# Reading a minibinder's interface with a SPOR domain

The surface this binder covers is formed by two target helices, a nearby strand and adjoining loops, with aromatic and aliphatic side chains lying among charged and polar ones. The target is a SPOR domain-containing protein from a termite gut metagenome.

Target sequence: MLGTRHTGDEVKILKISGYRVQLYAGNNSREAHNYVTTLASKVKELFPDTEVYTFFTPPRWICQAGDFSTIEEAEAMLHQLKSFLLLKDMFIVKEQINVRL

Starting binder, 80 residues: SDEFIERVRDPLDEILDLIRFGIEIARNQGEDPPDDEIIDERVPVRIEYIASVLGGPLTDAEREQLATMLREQIRLLAAQ

Here is the predicted structure of the unmutated complex.
């Protein structure tokens, strides 16, 4: 057997290289933190099956959507999110993503 | 029709709430609100979202009614 394998009795998360859609990058402020938190909640309401991540990478609060193994999947989500959101700077990023086994 | 308007109210309110929030973020970043061209460009995909939530295709008359409602409501939000 090669690589990481999950057991049948528990859910495993595999971290691999993949793609996400970056929705927002704010500054180091309470307001930016509140915006990413609210944005994540609203996107999750529209797309319940899509994970949405908020985190702080100094000096910015970041919001990203999805865990996509292919660029085509990420492009489809980007297109959908651009259609609903009026945010100017949305783009695909390469990230270590979480894949359930 | 009045029955159609009631059917679309919840998904329409959801869309309008998201747009309001996006406009708020844009204003805090010093950006202008969306103009009519951008609003019109984004109407068809929002109608398709509502159709999918309602579980079926909309008639041409229903699409036209939704398009009018969306354009008017989004313009009001952008003007605030």

The binder's first helix runs across target Y35, L39, K42, L46 and F84, while its second helix lies by target S83 and F84. Each trial edits the template, meaning the best design so far, and is judged against it. All structures and binding outcomes here are computed predictions, not measurements.

## Trial 1: I23V

Is the I23V variant predicted to bind better or worse than the template?

Neither; it is about the same. In the first helix, I23 rests against target L86, while the shorter valine makes no lasting target contact. That contact seems dispensable, and the starting design remains the template.

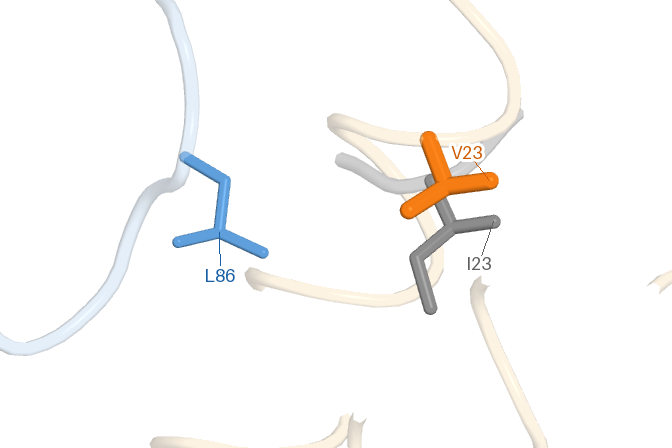
I23V beside target L86, with the old side chain gray, the new one orange and target residues blue. These views use one predicted model apiece and draw its polar contacts as dashes; the description keeps to bonds found in a majority of the models.

## Trial 2: F21Y/R42L

Is predicted binding lost with F21Y/R42L?

Yes, it declines. In the template, first-helix F21 nestles among target Y35, T38, L39 and K42, and second-helix R42 hydrogen-bonds to the backbone of target K82 and L85. The variant cannot be placed reliably on the target, and neither edit can be blamed separately.

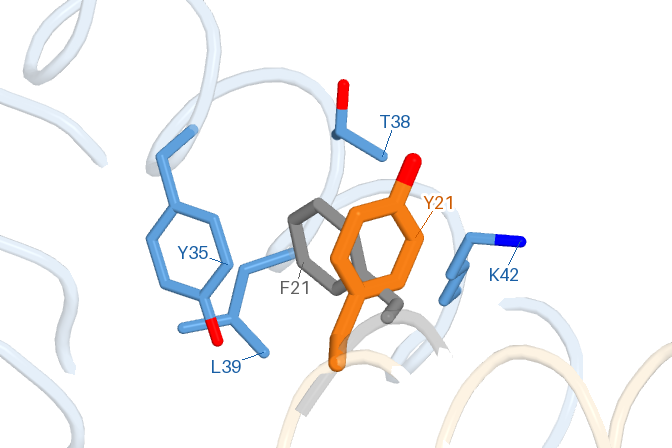
F21Y with target Y35, T38, L39 and K42.

## Trial 3: F21N

Does F21N send predicted binding up, send it down or leave it flat?

Down. Asparagine replaces the broad nonpolar ring with a small polar amide, and the modelled complex becomes uncertain. The site between target Y35, T38, L39 and K42 probably needs a nonpolar surface to cover it.

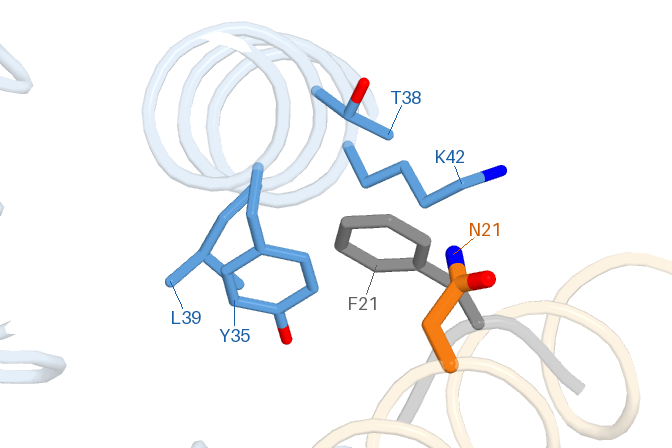
F21N with target Y35, T38, L39 and K42.

## Trial 4: L18Q/I25L

Does L18Q/I25L help or harm predicted binding?

It harms it. In the first helix, L18 touches target K42, L46, F84 and L85, and I25 touches target Y24, Y35 and L87. No dependable binding arrangement emerges for the variant. Glutamine's polarity in a greasy site is a plausible cause, but so is leucine's different branching.

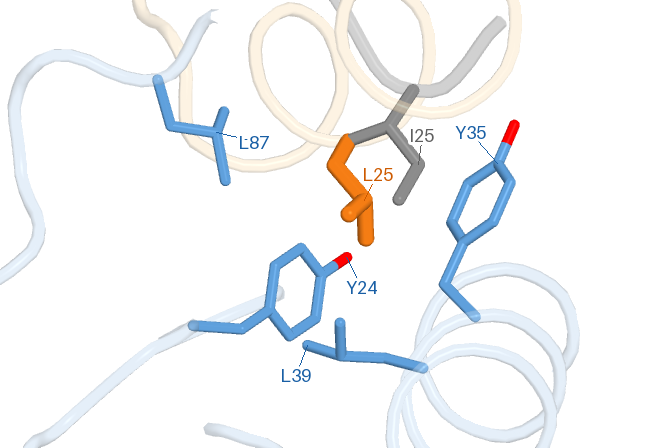
I25L with target Y24, Y35, L39 and L87.

## Trial 5: I25T

Should the I25T variant bind better or worse than the template, according to the prediction?

Worse; binding drops. Threonine branches like isoleucine but is smaller and carries a hydroxyl, likely a poor match for target Y24, Y35 and L87. Its own contacts cannot be read because the binder's placement is uncertain.

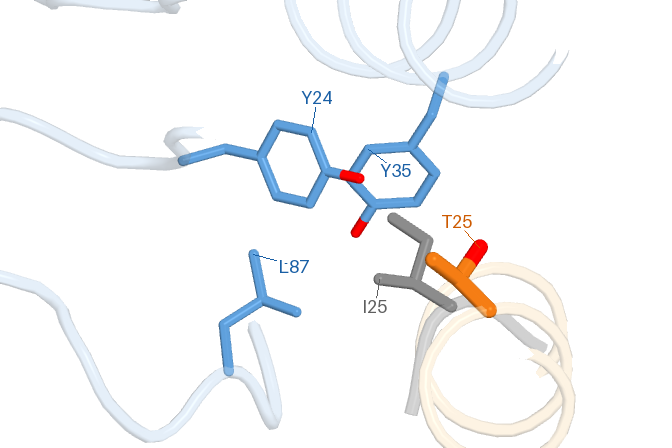
I25T with target Y24, Y35 and L87.

## Trial 6: Y49F

Does Y49F cost the binder any predicted binding?

No, it brings a large gain. In the second helix, Y49 lies against target L46 and F84; phenylalanine keeps those contacts and also reaches target F47. Removing the hydroxyl probably lets the ring settle into this nonpolar patch without the cost of burying a polar group.

Elsewhere, binder I19 comes into contact with target F84, while binder L18 leaves target K42 and binder I23 leaves target L86. Y49F is carried forward in the template.

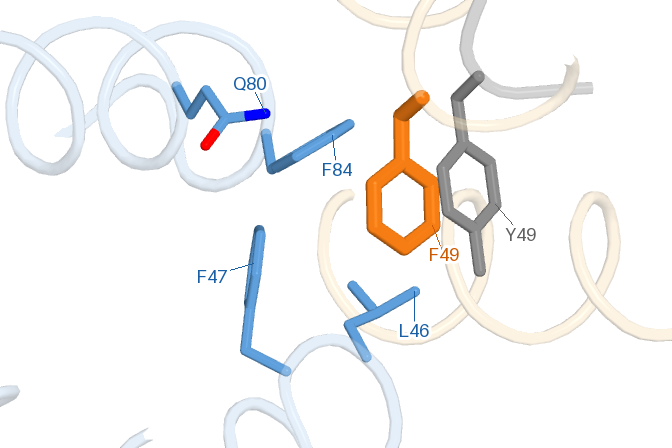
Y49F with target L46, F47, Q80 and F84.

## Trial 7: I19V

Up, down or flat: what does I19V do to computed binding?

Flat. Isoleucine and valine both touch target F84 from the first helix, so the extra carbon appears to add little. The template keeps I19.

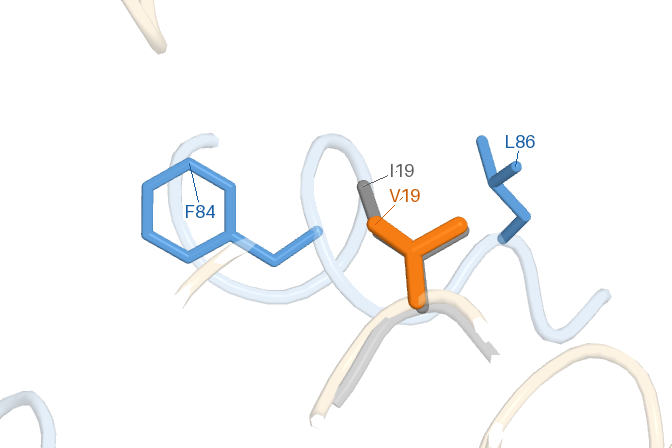
I19V with target F84 and L86.

## Trial 8: I15F/F21H

Is I15F/F21H expected to help or harm binding?

To harm it, and greatly. First-helix I15 sits against target F84, where phenylalanine may be too bulky. Histidine puts a smaller, polar ring into the site F21 occupies by target Y35 and L39. With two edits and no trustworthy model of the complex, both explanations remain tentative.

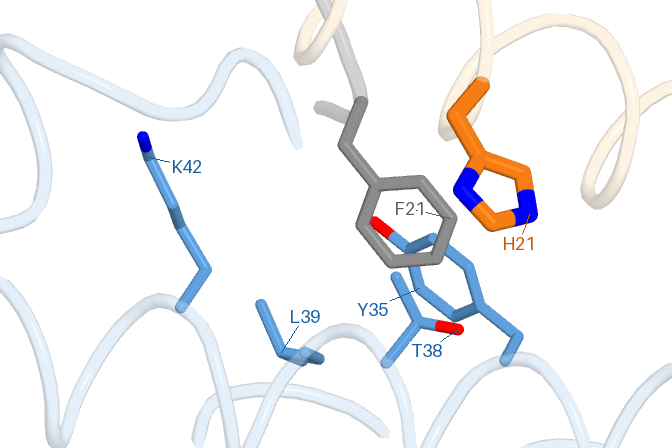
F21H with target Y35, T38, L39 and K42.

## Trial 9: R46L

Compared with the template, is the R46L variant predicted to bind better or worse?

Far better. In the second helix, R46 hydrogen-bonds to the backbone of target S83 and leans on target F84. Leucine gives up the hydrogen bond and fits against both residues. A compact nonpolar side chain plausibly covers this spot at less cost than a flexible, charged one that must shed water. R46L joins Y49F in the template.

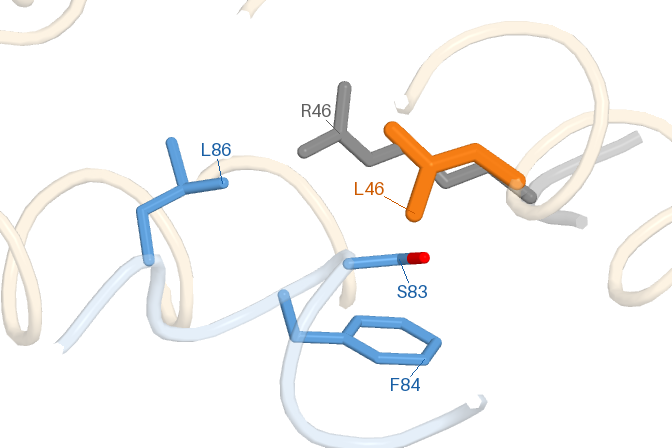
R46L with target S83, F84 and L86.

## Trial 10: I38L

Is any predicted binding lost with I38L?

Yes, it falls. Second-helix I38 only grazes target L86, and leucine makes fuller contact with it. The contacts do not explain the decline, and they show that added contact need not mean a better design.

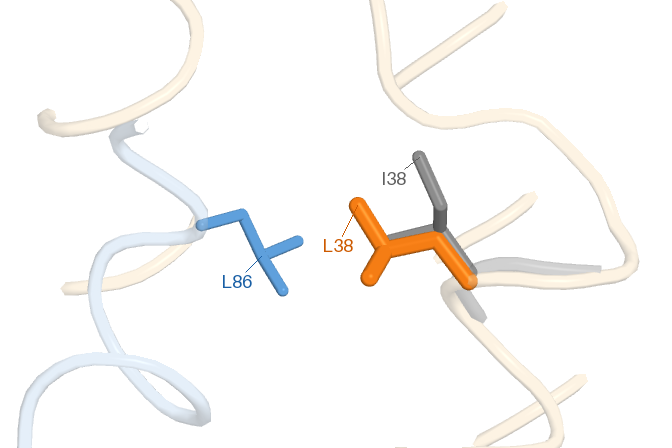
I38L beside target L86.

## Trial 11: I25M

With I25M, is modelled binding up, down or flat?

Down. Methionine keeps isoleucine's contacts with target Y24, Y35 and L87 and extends to target L39, while binder V45 gains contact with target Q80. Since threonine also does worse here, the site may favor isoleucine's combination of nonpolar bulk and rigid, branched shape.

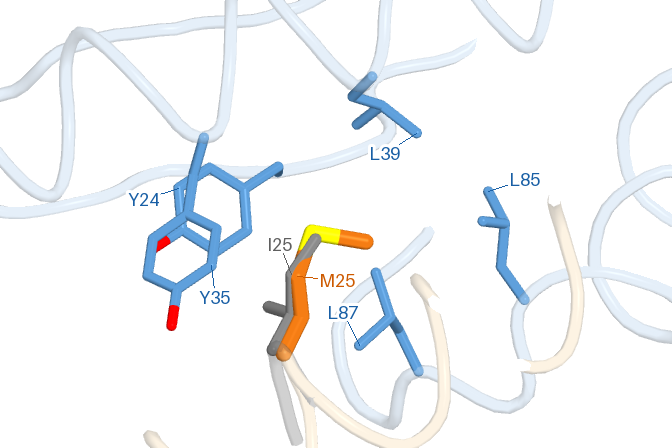
I25M with target Y24, Y35, L39, L85 and L87.

## Trial 12: E24G

In the prediction, does E24G help the binder or harm it?

It harms it. Glutamate and glycine both just brush target Y35, so the contacts offer little explanation. Glycine tends to destabilize helices and may loosen the binder's first helix between F21 and I25.

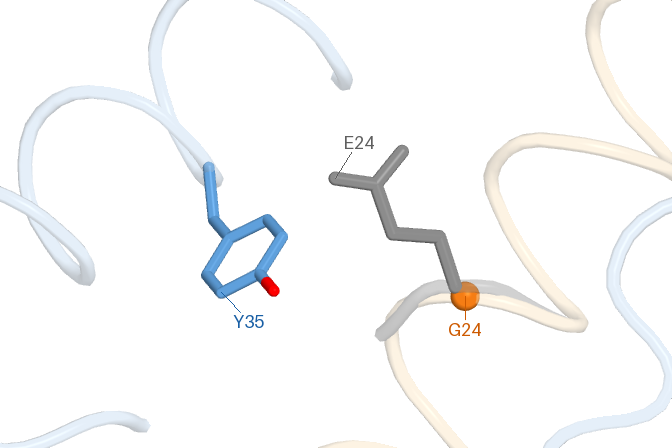
E24G beside target Y35.

## Trial 13: F21Y

Is predicted binding better or worse with F21Y alone?

Worse. Tyrosine meets target Y35, T38, L39 and K42, just as phenylalanine does. The only chemical difference is a hydroxyl, which may crowd the site or lose water without finding a good partner. As with asparagine, a more polar replacement fares less well.

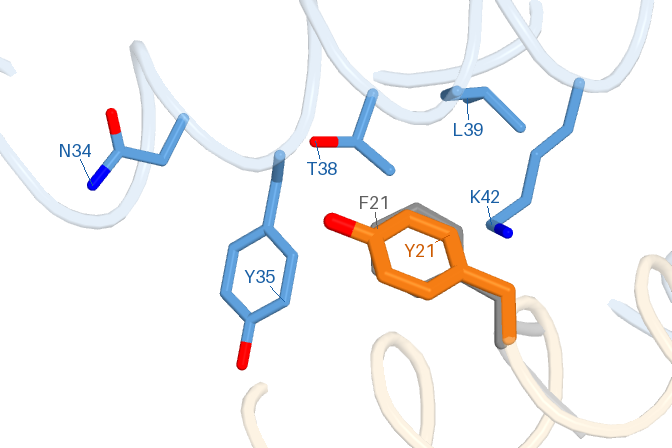
F21Y with target N34, Y35, T38, L39 and K42.

## Trial 14: F21H/Q29W

Does predicted binding suffer with F21H/Q29W?

Yes, it falls steeply. Histidine keeps F21's neighbors and adds hydrogen bonds to the backbone of target Y35 and L39. Farther along the first helix, Q29 skims target Y24 and A25, whereas tryptophan presses against Y24. Binder N28 loses its hydrogen bond to target E31, and binder E31 comes near the like charge of target D89.

The result fits a preference for a nonpolar ring at binder position 21, although tryptophan may share responsibility.

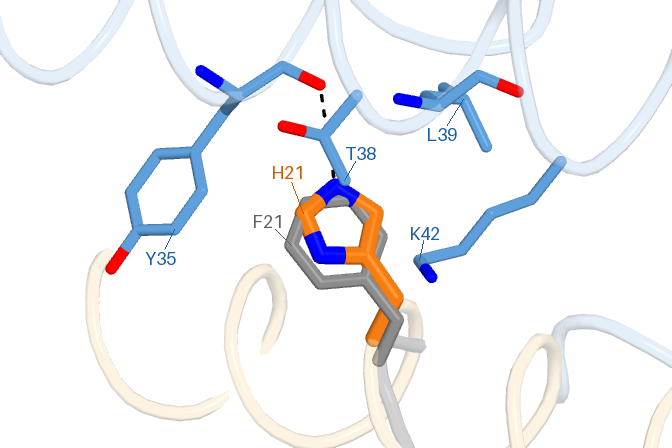
F21H with target Y35, T38, L39 and K42.

## Trial 15: L18I/R42A

Which way does L18I/R42A move predicted binding: up, down or neither?

Up. Isoleucine keeps L18's contacts with target L46, F84 and L85, and trades target V43 for K42. Binder R42 touches target S83 and L86 in this template, without its original backbone hydrogen bonds, and alanine retains only S83. Binder V45 also gains contact with target Q80.

The gain could reflect a better fit at binder position 18, removal of an underused charge at 42, or both. The two edits enter the template together.

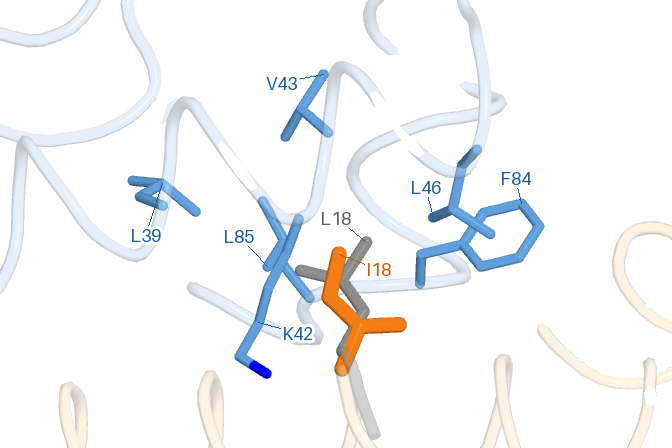
L18I with target L39, K42, V43, L46, F84 and L85.

## Trial 16: F21Q/A26L

Does F21Q/A26L help or harm computed binding?

It harms it badly, leaving no credible docked arrangement. Glutamine removes the ring that covers target Y35, T38, L39 and K42. Leucine adds bulk in the first helix where A26 only just reaches target L87. Losing the ring is consistent with the other declines at this position, but crowding could contribute.

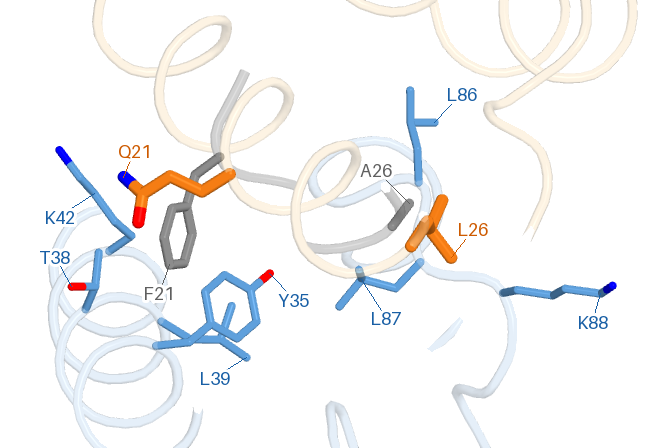
F21Q/A26L with target Y35, T38, L39, K42, L86, L87 and K88.

## Trial 17: I15D/I74W

Is the I15D/I74W variant expected to bind better or worse than the template?

Far worse. Aspartate puts a charge where I15 meets the ring of target F84. In the third helix, I74 has only glancing contact with target L86, so a large tryptophan might disturb the binder's own packing. The variant's placement is unreliable, and the two effects cannot be separated.

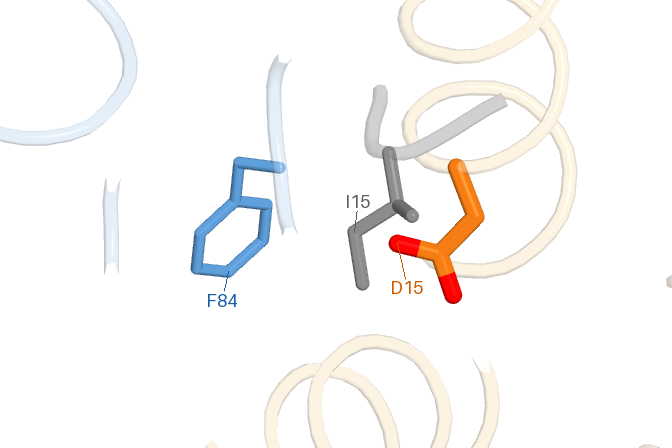
I15D beside target F84.

## What this target wants from a binder

The best design overall carries L18I/R42A/R46L/Y49F. It is predicted to bind far better than the starting design, with a confidently modelled interface.

Final sequence: SDEFIERVRDPLDEILDIIRFGIEIARNQGEDPPDDEIIDEAVPVLIEFIASVLGGPLTDAEREQLATMLREQIRLLAAQ

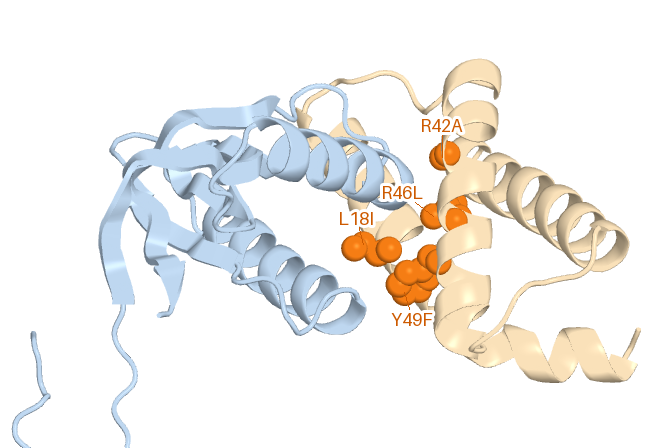
The final complex, with the target pale blue, the binder pale orange and side chains that differ from the start as orange spheres.

The predictions favor nonpolar coverage of target F84 and its neighbors, supplied by binder I15, I18, I19, L46 and F49. The clearest gains come from phenylalanine at binder position 49 and leucine at 46. Isoleucine at 18 and alanine at 42 are supported only as a pair, while valine is tolerated at 19 and 23.

Around target Y35, the predictions favor phenylalanine at binder position 21 and isoleucine at 25. Polar contacts complete the modelled interface: binder D17 forms a salt bridge with target K42, and binder E24 and N28 hydrogen-bond to target Y35 and E31, respectively.

The predictions argue against more polar side chains at binder position 21, threonine or methionine at 25, glycine at 24 and leucine at 38. Both replacements at 15 accompany large losses, though each comes with another edit. Overall, well-fitted nonpolar side chains are favored over simply adding contacts or hydrogen bonds.